# A nanobody against a bacterial DUF3842 family protein

The surface this nanobody covers is a patchwork of helix, strand and loop, where aromatic side chains lie among acidic and basic ones. It belongs to a bacterial DUF3842 family protein, possibly to a single domain of it. Every structure and binding outcome here is a computer prediction, with nothing measured.

Target: MALFYIFDTFSPGSDFYLRIAVVDGQGGGIGRHITIKLREELDPEVEILALGTNAAATVAMLKAGANEGATGERAIIYNAPRVDAITGSVAIILADAMLGEVTPAVAAAIAASPARKFLLPINKAGVEIIGVTPEPLPHLIDALARRLKTFCEGGCRRDV

Starting nanobody: QVQLVESGGGLVQAGGSLRLSCAVSGRTDSIQTVGWFRQAPGKEREFVAGIRWISGRSYVADSAKGRFTISRDNAKNSVYLQMDSLKPEDTALYYCAASRSARSSKIKDPDAWDYWGQGTQVTVSS

Here is the predicted structure of the unmutated complex.
Amino acid sequence: MALFYIFDTFSPGSDFYLRIAVVDGQGGGIGRHITIKLREELDPEVEILALGTNAAATVAMLKAGANEGATGERAIIYNAPRVDAITGSVAIILADAMLGEVTPAVAAAIAASPARKFLLPINKAGVEIIGVTPEPLPHLIDALARRLKTFCEGGCRRDV
Amino acid sequence: QVQLVESGGGLVQAGGSLRLSCAVSGRTDSIQTVGWFRQAPGKEREFVAGIRWISGRSYVADSAKGRFTISRDNAKNSVYLQMDSLKPEDTALYYCAASRSARSSKIKDPDAWDYWGQGTQVTVSS
């Protein structure tokens, strides 16, 4: 029988580390895939905050490699202005999306946040984003990760 | 270009307080971090505090922890260093600096900062 030790020296991210929120609801599938890809592509210093509308979504993203997680409307509203970037489906800024799990207050808090938003054009809310070419989800997540990597590495190059 | 203009320096007695301001202007969309360095005569520039431009997450160097607080006013594109319980050892020329880099591991290295203000003098008398 395996004994779990949770005395891992939690290195709570420095108060200064760049922080990206991944927001999801329902089963957390999109958020899980985003989190896996970001953990693969981004500097380990970058903190990933899992924000689920429900516990299943939060846990899915935590298991995928998020550093911390919080669940529920109040948690999302509290954290939205306290991160550097927010990512997820475009549904996370659409009131009553995800069968009502994205409450109007959650959508408003994310949309109004000063954080940069990197959103996938995948939704069931009847929203069409003009100028966007349909792509398979893995391709969209790859593109998302590249954009977030550029965002995170902005001025760290003095090069070109 | 990004321009940084410091203000708020001056002479203060030990135990007193000062608030430094840094007005940030120009192409701020590329800025990730704003911070404060200080330089006492004959010494190298020393990191004091930094703040993420967007999120407001901050870090204060150990020598100033508990006494100094860094904050940002989004409406005014300004960054503040509140300095309390000042000591004569805090006497220095204080510089506002900005960086395009997201890396926290280089926060204390002056060469990792892209833009600098002119500095504002803080003098703490015994």

Numbering runs sequentially along each chain and follows no antibody scheme. At the start, the binder's CDR1 and CDR2 loops reach the target's Phe16 and Phe151, with CDR2 also meeting Asp84 and Glu47. CDR3 extends to the target's acidic Asp43 and Glu45.

Each step makes one or more substitutions in the binder and is compared with the reference, the best design so far.

## CDR2 and its neighbouring loops

Problem 1. Is the target predicted to be bound less tightly after p.Gln32Met/p.Ile54Pro/p.Ser55Gly/p.Ile107Leu?

Solution. Yes, less tightly, and the starting design remains the reference. There, binder Gln32 hydrogen-bonds to the backbone of target Phe151, and Ser55 to target Asp84. Binder Ile54 rests against target Asp84, Pro114 and Phe151, and Ile107 against Phe16. The variant cannot be placed with confidence. Methionine and glycine remove polar side chains, while proline constrains the backbone, but no single substitution can be blamed.

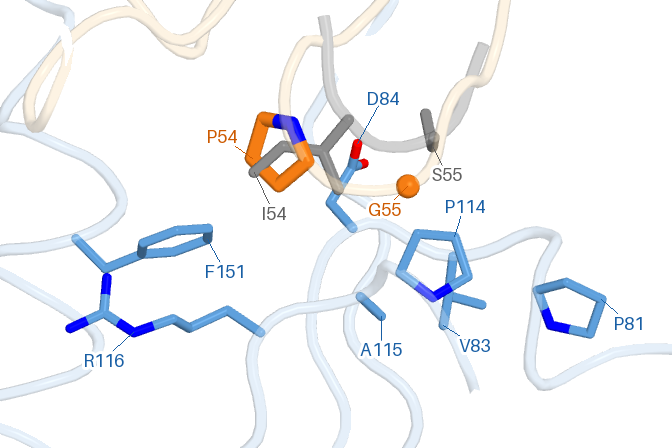
Binder p.Ile54Pro/p.Ser55Gly near target Asp84, Pro114 and Phe151, with old side chains gray, new ones orange and target residues blue. Only one of the repeated predictions is pictured each time, with dashes for its possible hydrogen bonds; the text goes by what most predictions agree on, which may be fewer bonds.

Problem 2. Determine whether predicted binding rises after p.Ile54Leu.

Solution. Yes, it rises, and this variant becomes the reference. Leucine keeps isoleucine's packing against target Asp84 and Phe151 but lets go of Pro114, while binder Ala102 gains contact with target Leu18. Leucine is just as hydrophobic but branches farther from the backbone, so the benefit may be one of shape.

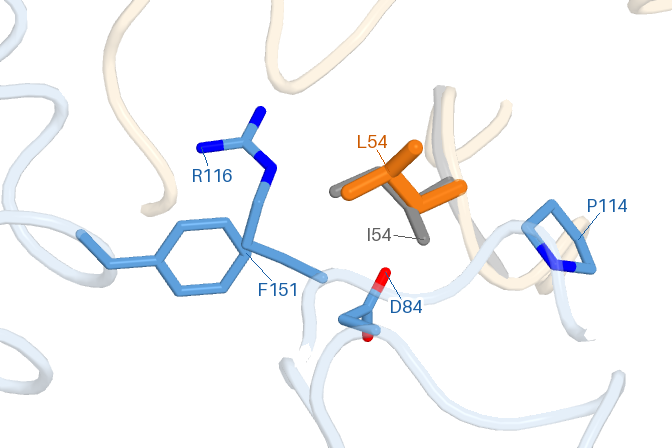
Binder p.Ile54Leu near target Asp84, Pro114 and Phe151, with the old binder laid onto the new pose.

## CDR3, the acidic patch and the flanking contacts

Problem 3. Does p.Arg103Tyr weaken the modelled interaction between binder and target?

Solution. Yes, it weakens it greatly, and the reference stands. Binder Arg103 forms a salt bridge with target Asp43 in the starting design, but has no stable partner in the current reference. With tyrosine, no reliable pose emerges. Losing a positive charge near an acidic patch may matter, though the contacts do not explain so large a drop.

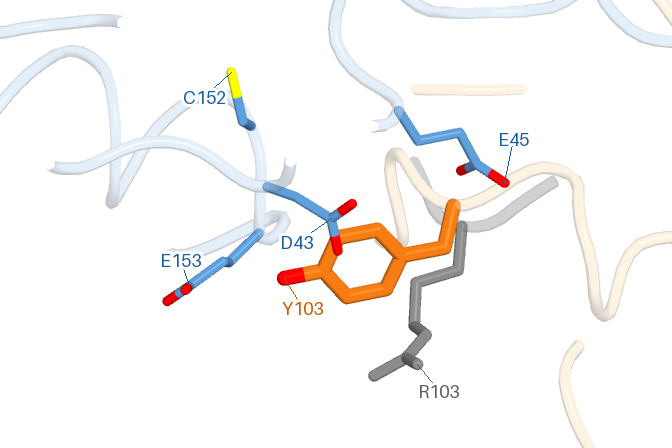
Binder p.Arg103Tyr laid onto the earlier design's pose, near target Asp43, Glu45 and Glu153.

Problem 4. For predicted binding, is p.Ser105Arg an upgrade or a downgrade?

Solution. Neither; it is a sideways move and is not kept. Binder Ser105 only grazes target Glu45, whereas arginine packs against it and forms salt bridges with both Asp43 and Glu45. The charges match, but the cost of shedding water and fixing a flexible side chain may cancel their attraction.

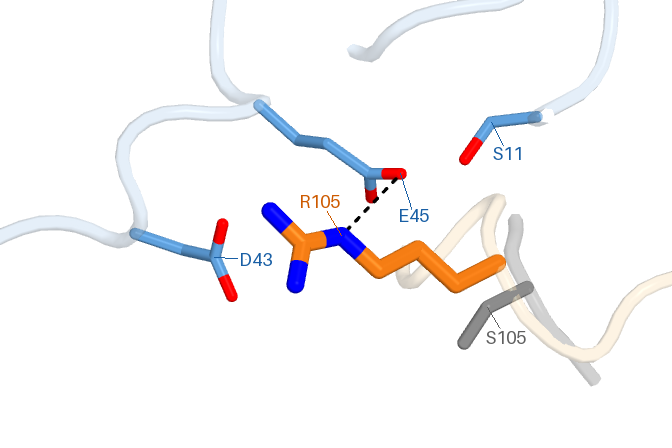
Binder p.Ser105Arg beside target Asp43 and Glu45.

Problem 5. Briefly: what do p.Asp29Ile/p.Leu54Ile/p.Ser104Pro/p.Tyr115Phe do to predicted binding?

Solution. They impair it severely and are dropped. In the reference, binder Asp29 brushes target Arg116, and Leu54 sits against Asp84 and Phe151. Binder Ser104 packs on target Tyr17 and hydrogen-bonds to Glu45, while Tyr115 packs and hydrogen-bonds with Asp159. The variant has no dependable pose. It undoes step 2, removes hydroxyl groups and stiffens CDR3, and these effects cannot be separated.

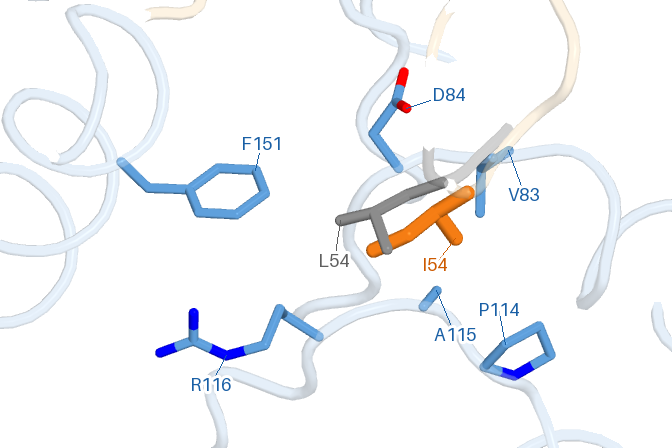
Binder p.Leu54Ile near target Asp84, Pro114 and Phe151.

Problem 6. Is the target expected to be bound less tightly after p.Ser104Trp?

Solution. Yes, less tightly, so serine stays. Binder Ser104 lies against target Tyr17 and hydrogen-bonds to Glu45; with tryptophan, the placement becomes uncertain. A large double ring probably does not fit where a small polar residue does.

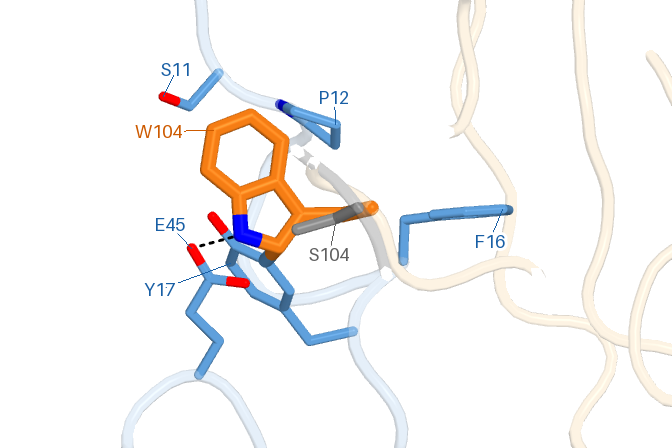
Binder p.Ser104Trp near target Phe16, Tyr17 and Glu45.

Problem 7. Determine whether computed binding rises after p.Arg103Lys.

Solution. No, it stays about flat, and the reference is unchanged. Binder Arg103 has no lasting contact, and lysine only just reaches target Asp43. Set beside step 3, this suggests that in the present loop a flexible positive side chain is useful even without a fixed partner.

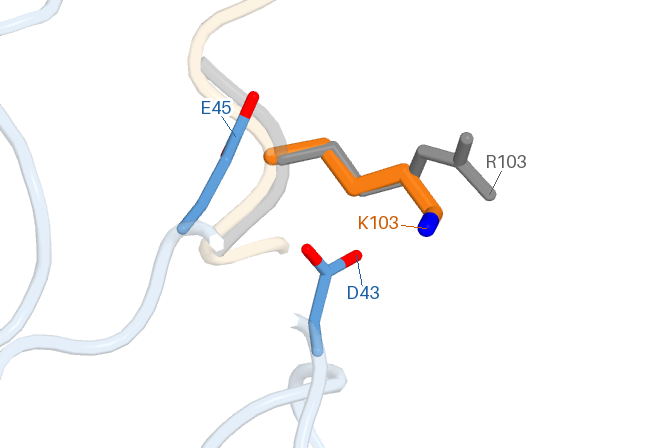
Binder p.Arg103Lys near target Asp43 and Glu45.

Problem 8. Do p.Gln32Phe/p.Leu54Ile/p.Ser104Gly/p.Ser105Gly weaken the predicted interaction?

Solution. Yes, sharply, and none is carried forward. They replace binder Gln32, which bonds to the backbone of target Phe151, and Leu54, which packs on Phe151 and Asp84. Also gone are the serines that meet target Tyr17 and Glu45. No convincing pose results. Phenylalanine cannot make glutamine's hydrogen bond, and adjacent glycines may loosen CDR3, but the main cause is unknown.

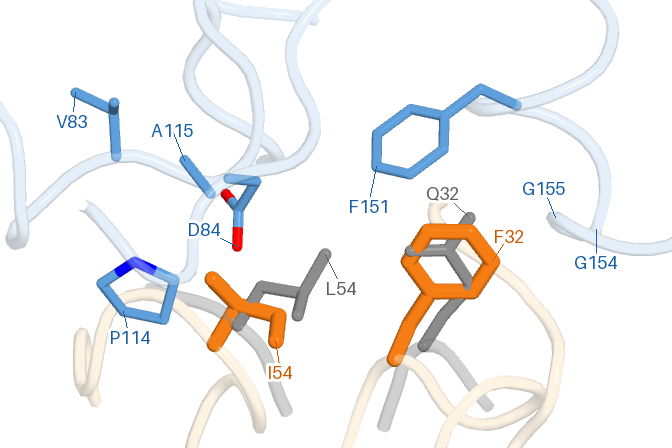
Binder p.Leu54Ile/p.Gln32Phe near target Asp84, Pro114 and Phe151.

Problem 9. For expected binding, is p.Tyr115Asp an upgrade or a downgrade?

Solution. Neither; it comes out about level and is set aside. Binder Tyr115 packs against target Asp159 and hydrogen-bonds to it, whereas aspartate holds no steady contact. This contact near the end of the target chain therefore seems dispensable.

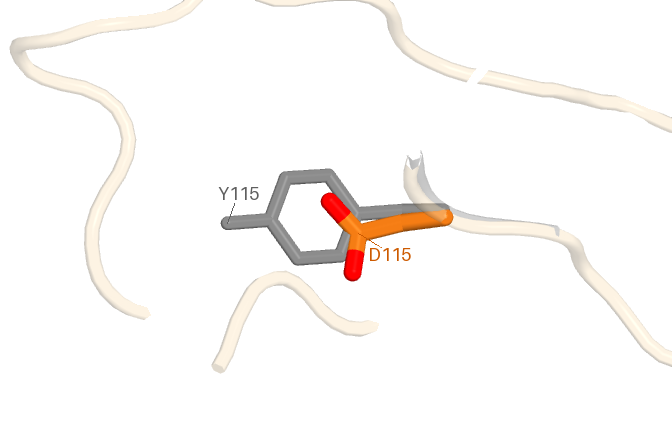
Binder p.Tyr115Asp, with the old binder laid onto the new pose and no target residue close enough to be drawn.

Problem 10. Briefly: what do p.Ser58Asn/p.Ser101Gly/p.Arg103Tyr/p.Ser105Arg do to predicted binding?

Solution. They improve it greatly, and all four enter the reference. Binder Tyr103 packs against target Asp43, Glu45 and Glu153, where arginine had no firm hold. Binder Arg105 turns serine's glancing contact into salt bridges with Asp43 and Glu45, plus a hydrogen bond from its backbone to Glu45.

Binder Asn58 skims target Asp15 and Phe16 as serine did, and Gly101 extends a faint contact with Glu153 to Cys152 and Gly154. Elsewhere, binder Gln32, Arg52 and Ile107 gain packing on target Phe151, Leu18 and Pro12 respectively, while Ala102 loses Leu18 and Cys152.

Recall that Tyr103 alone is strongly unfavorable and Arg105 alone is neutral. Perhaps Arg105 supplies the charge that position 103 gives up, while glycine lets the loop seat the ring. That is an inference, and the credit belongs to the combination.

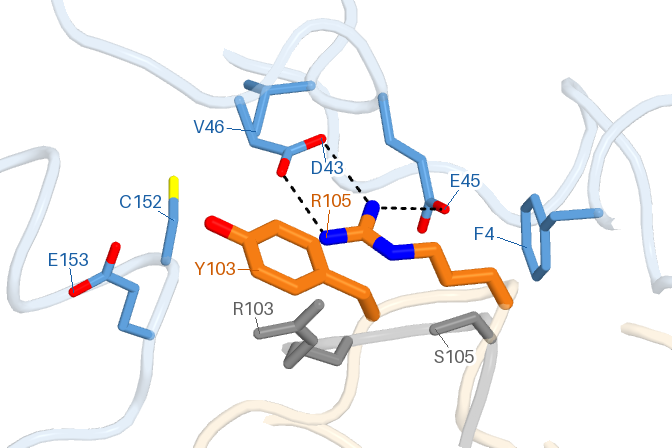
Binder p.Ser105Arg/p.Arg103Tyr beside target Asp43, Glu45 and Glu153.

Problem 11. Is the target predicted to be bound less tightly after p.Ile107Met?

Solution. No, about equally tightly, and isoleucine is retained. Methionine keeps the packing on target Phe16 but loses Pro12, while binder Tyr103 picks up Cys152. Either hydrophobic side chain appears adequate against the Phe16 ring.

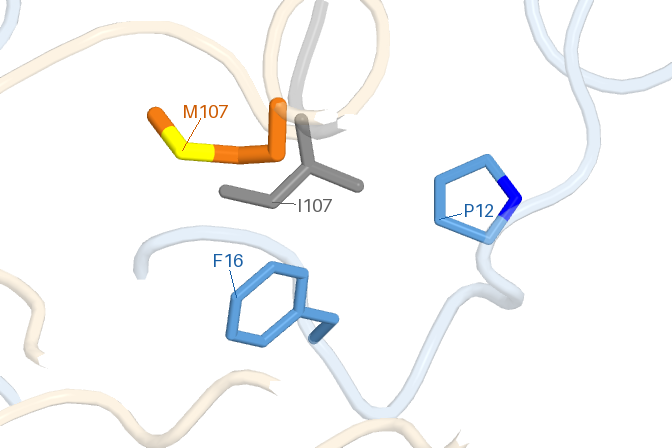
Binder p.Ile107Met near target Pro12 and Phe16.

Problem 12. Determine whether modelled binding rises after p.Ala102Ile.

Solution. Yes, it rises, giving a new reference. Binder Ala102 has no consistent contact, and isoleucine merely brushes target Cys152. However, binder Tyr103 gains packing on target Leu18 and Cys152, and Gln32 gains a hydrogen bond to the Cys152 backbone. Packing is lost between binder Gln32 and target Phe151, Leu54 and Asp84, and Ile107 and Pro12. The branched side chain may act indirectly, by shaping CDR3.

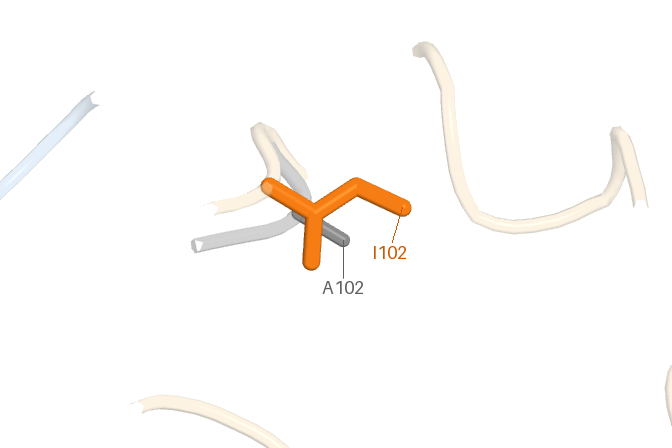
Binder p.Ala102Ile, with no target residue close enough to be drawn.

## CDR2 and CDR3 across the site

Problem 13. Do p.Leu54Arg/p.Tyr59Met/p.Tyr103His/p.Arg105Gln weaken the computed interaction?

Solution. Yes, substantially, so the reference holds. Binder Arg54 preserves leucine's current packing on target Ala115, Arg116 and Phe151 and bonds to the Pro114 backbone, but brings a positive charge close to Arg116. Binder Met59 keeps target Phe16 and loses Pro12.

Binder His103 retains packing on target Asp43 and Glu153, but gives up Leu18, Glu45, Cys152 and the hydrogen bond to Glu153. Neutral Gln105 forfeits the salt bridges and hardly reaches Glu45. Repulsion, thinner packing and lost charge pairing could all contribute.

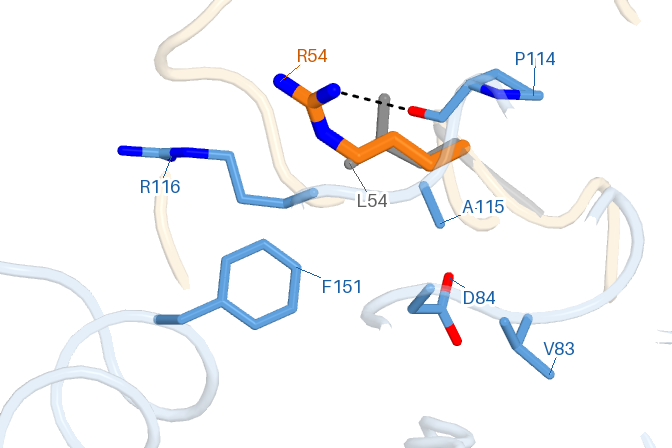
Binder p.Leu54Arg near target Pro114, Arg116 and Phe151.

Problem 14. For predicted binding, is p.Tyr103Asn an upgrade or a downgrade?

Solution. A downgrade, and it is not kept. Binder Tyr103 spans target Leu18, Asp43, Glu45, Cys152 and Glu153, and hydrogen-bonds to Glu153. Asparagine only grazes Asp43 and Glu45, and binder Arg105 loses its backbone bond to Glu45. New contacts from binder Tyr59 to target Phe10, and from Ser104 to Pro12 and Glu45, do not compensate. Asparagine seems too small to cover this surface.

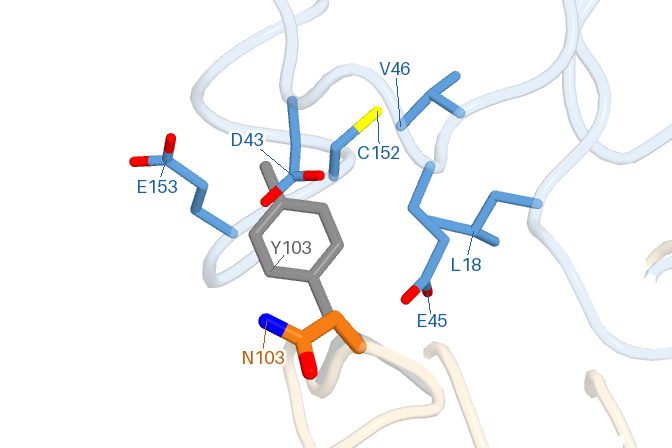
Binder p.Tyr103Asn near target Leu18, Asp43, Glu45 and Glu153.

Problem 15. Briefly: what does p.Ala112Phe do to expected binding?

Solution. It impairs it heavily, and alanine stays. Neither side chain makes steady contact with the target. Yet binder Gln32 and Tyr103 both lose target Leu18, and Gln32 loses its bond to the Cys152 backbone. The bulky ring may disturb how CDR3 folds, though the contacts show no direct cause.

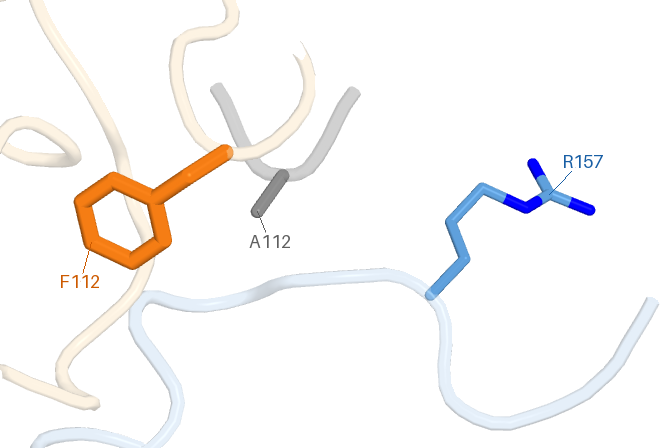
Binder p.Ala112Phe near target Arg157.

Problem 16. Is the target predicted to be bound less tightly after p.Tyr103Arg?

Solution. Yes, less tightly, leaving the reference in place. Arginine forms salt bridges with target Asp43 and Glu153 and packs on Glu153, but lacks tyrosine's packing on Leu18, Glu45 and Cys152. Binder Ser104 loses its backbone bond to Glu45 while gaining Pro12, and Lys108 reaches target Phe10. With Arg105 already serving the acidic patch, broad packing appears to be worth more here than another charge.

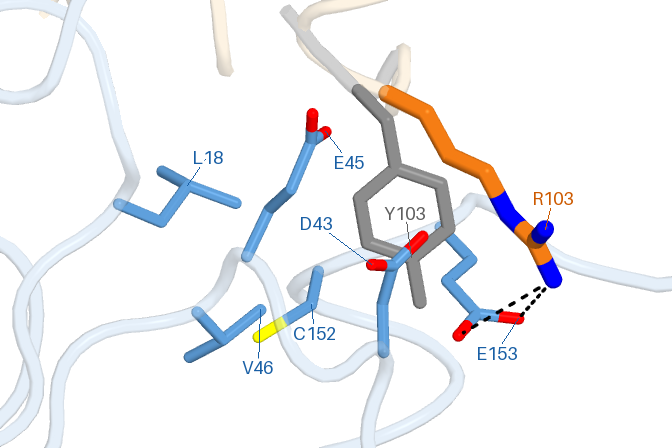
Binder p.Tyr103Arg near target Asp43, Glu45 and Glu153.

Problem 17. Determine whether predicted binding rises after p.Tyr103Ile.

Solution. No, it falls steeply, and tyrosine is kept. The model finds no trustworthy pose, so tyrosine's contacts have no counterpart to inspect. Isoleucine offers neither a flat ring nor a polar group for the surrounding target carboxylates, which suggests that hydrophobicity alone is insufficient.

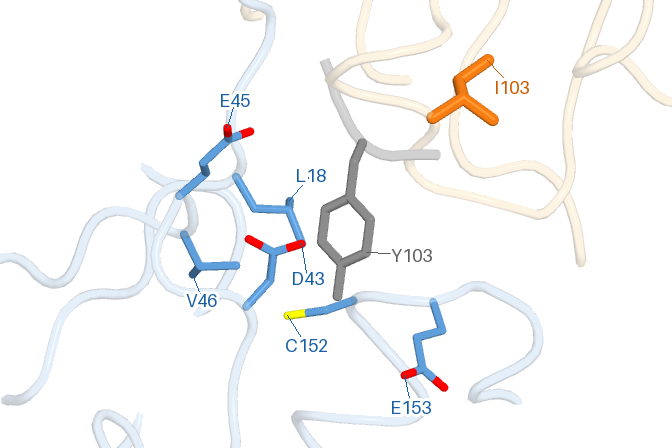
Binder p.Tyr103Ile near target Leu18, Asp43, Glu45 and Glu153.

Problem 18. Does p.Ser55Gln weaken the modelled interaction?

Solution. Yes, markedly, and it is discarded. Glutamine keeps serine's packing on target Val83 and Asp84 and a hydrogen bond to Asp84, and adds Arg82. Binder Ile102 gains a backbone-to-backbone bond with target Cys152, but Gln32 loses its bond there and Tyr103 loses packing on Glu45. The longer side chain may shift the whole binder, although these contacts do not account for the size of the fall.

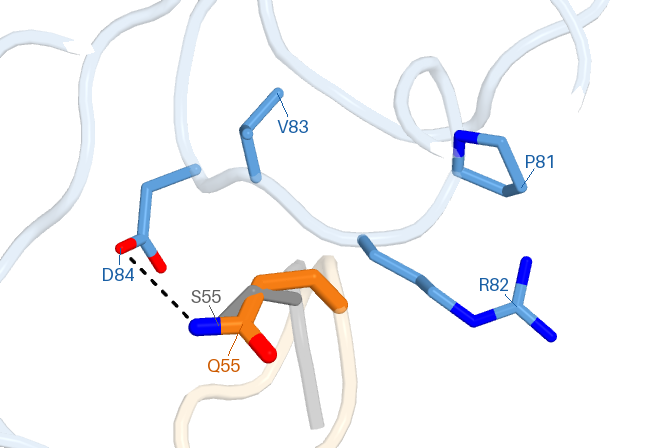
Binder p.Ser55Gln beside target Arg82, Val83 and Asp84.

## The whole interface

The best design overall comes from step 12 and carries p.Ile54Leu/p.Ser58Asn/p.Ser101Gly/p.Ala102Ile/p.Arg103Tyr/p.Ser105Arg. It is predicted to bind far better than the starting nanobody, and its interface is modelled with confidence.

Final nanobody: QVQLVESGGGLVQAGGSLRLSCAVSGRTDSIQTVGWFRQAPGKEREFVAGIRWLSGRNYVADSAKGRFTISRDNAKNSVYLQMDSLKPEDTALYYCAASRGIYSRKIKDPDAWDYWGQGTQVTVSS

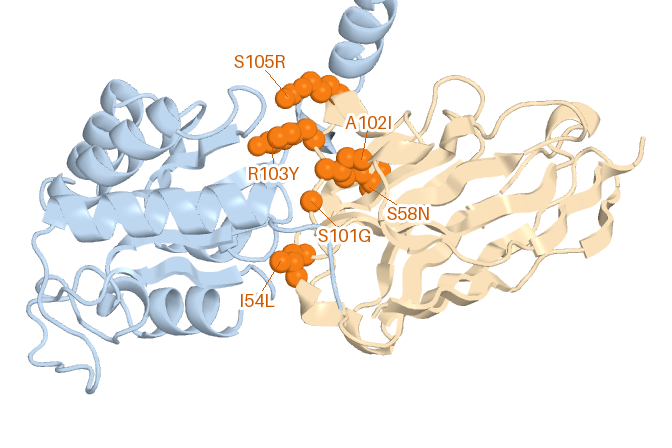
The whole final complex, with the target pale blue, the binder pale orange and side chains that differ from the start as orange spheres.

What does this target want from a binder? Around its Asp43, Glu45 and Glu153, the predictions favor tyrosine at binder position 103 with arginine at 105, in a loop that also carries Gly101 and Ile102. Position 104 is best left as a small serine.

At the target's Phe151, they favor leucine over isoleucine at binder position 54, with the short Ser55 bonding to target Asp84. Binder Gln32 supplies hydrogen bonds to the backbone of target Phe151 and Cys152.

Target Phe16 is covered by binder Thr33, Arg52, Tyr59, Ser104 and a hydrophobic residue at 107, where isoleucine and methionine serve about equally. Nearby, binder Arg57 bonds to the target backbone and pairs with Glu47. Thr33, Arg52 and Arg57 are never varied, so their importance rests on the modelled contacts alone.

The predictions disfavor the larger side chains tried at binder positions 55, 104 and 112. They also disfavor introducing Tyr103 on its own, or trading it for asparagine, arginine or isoleucine once the surrounding loop supports it.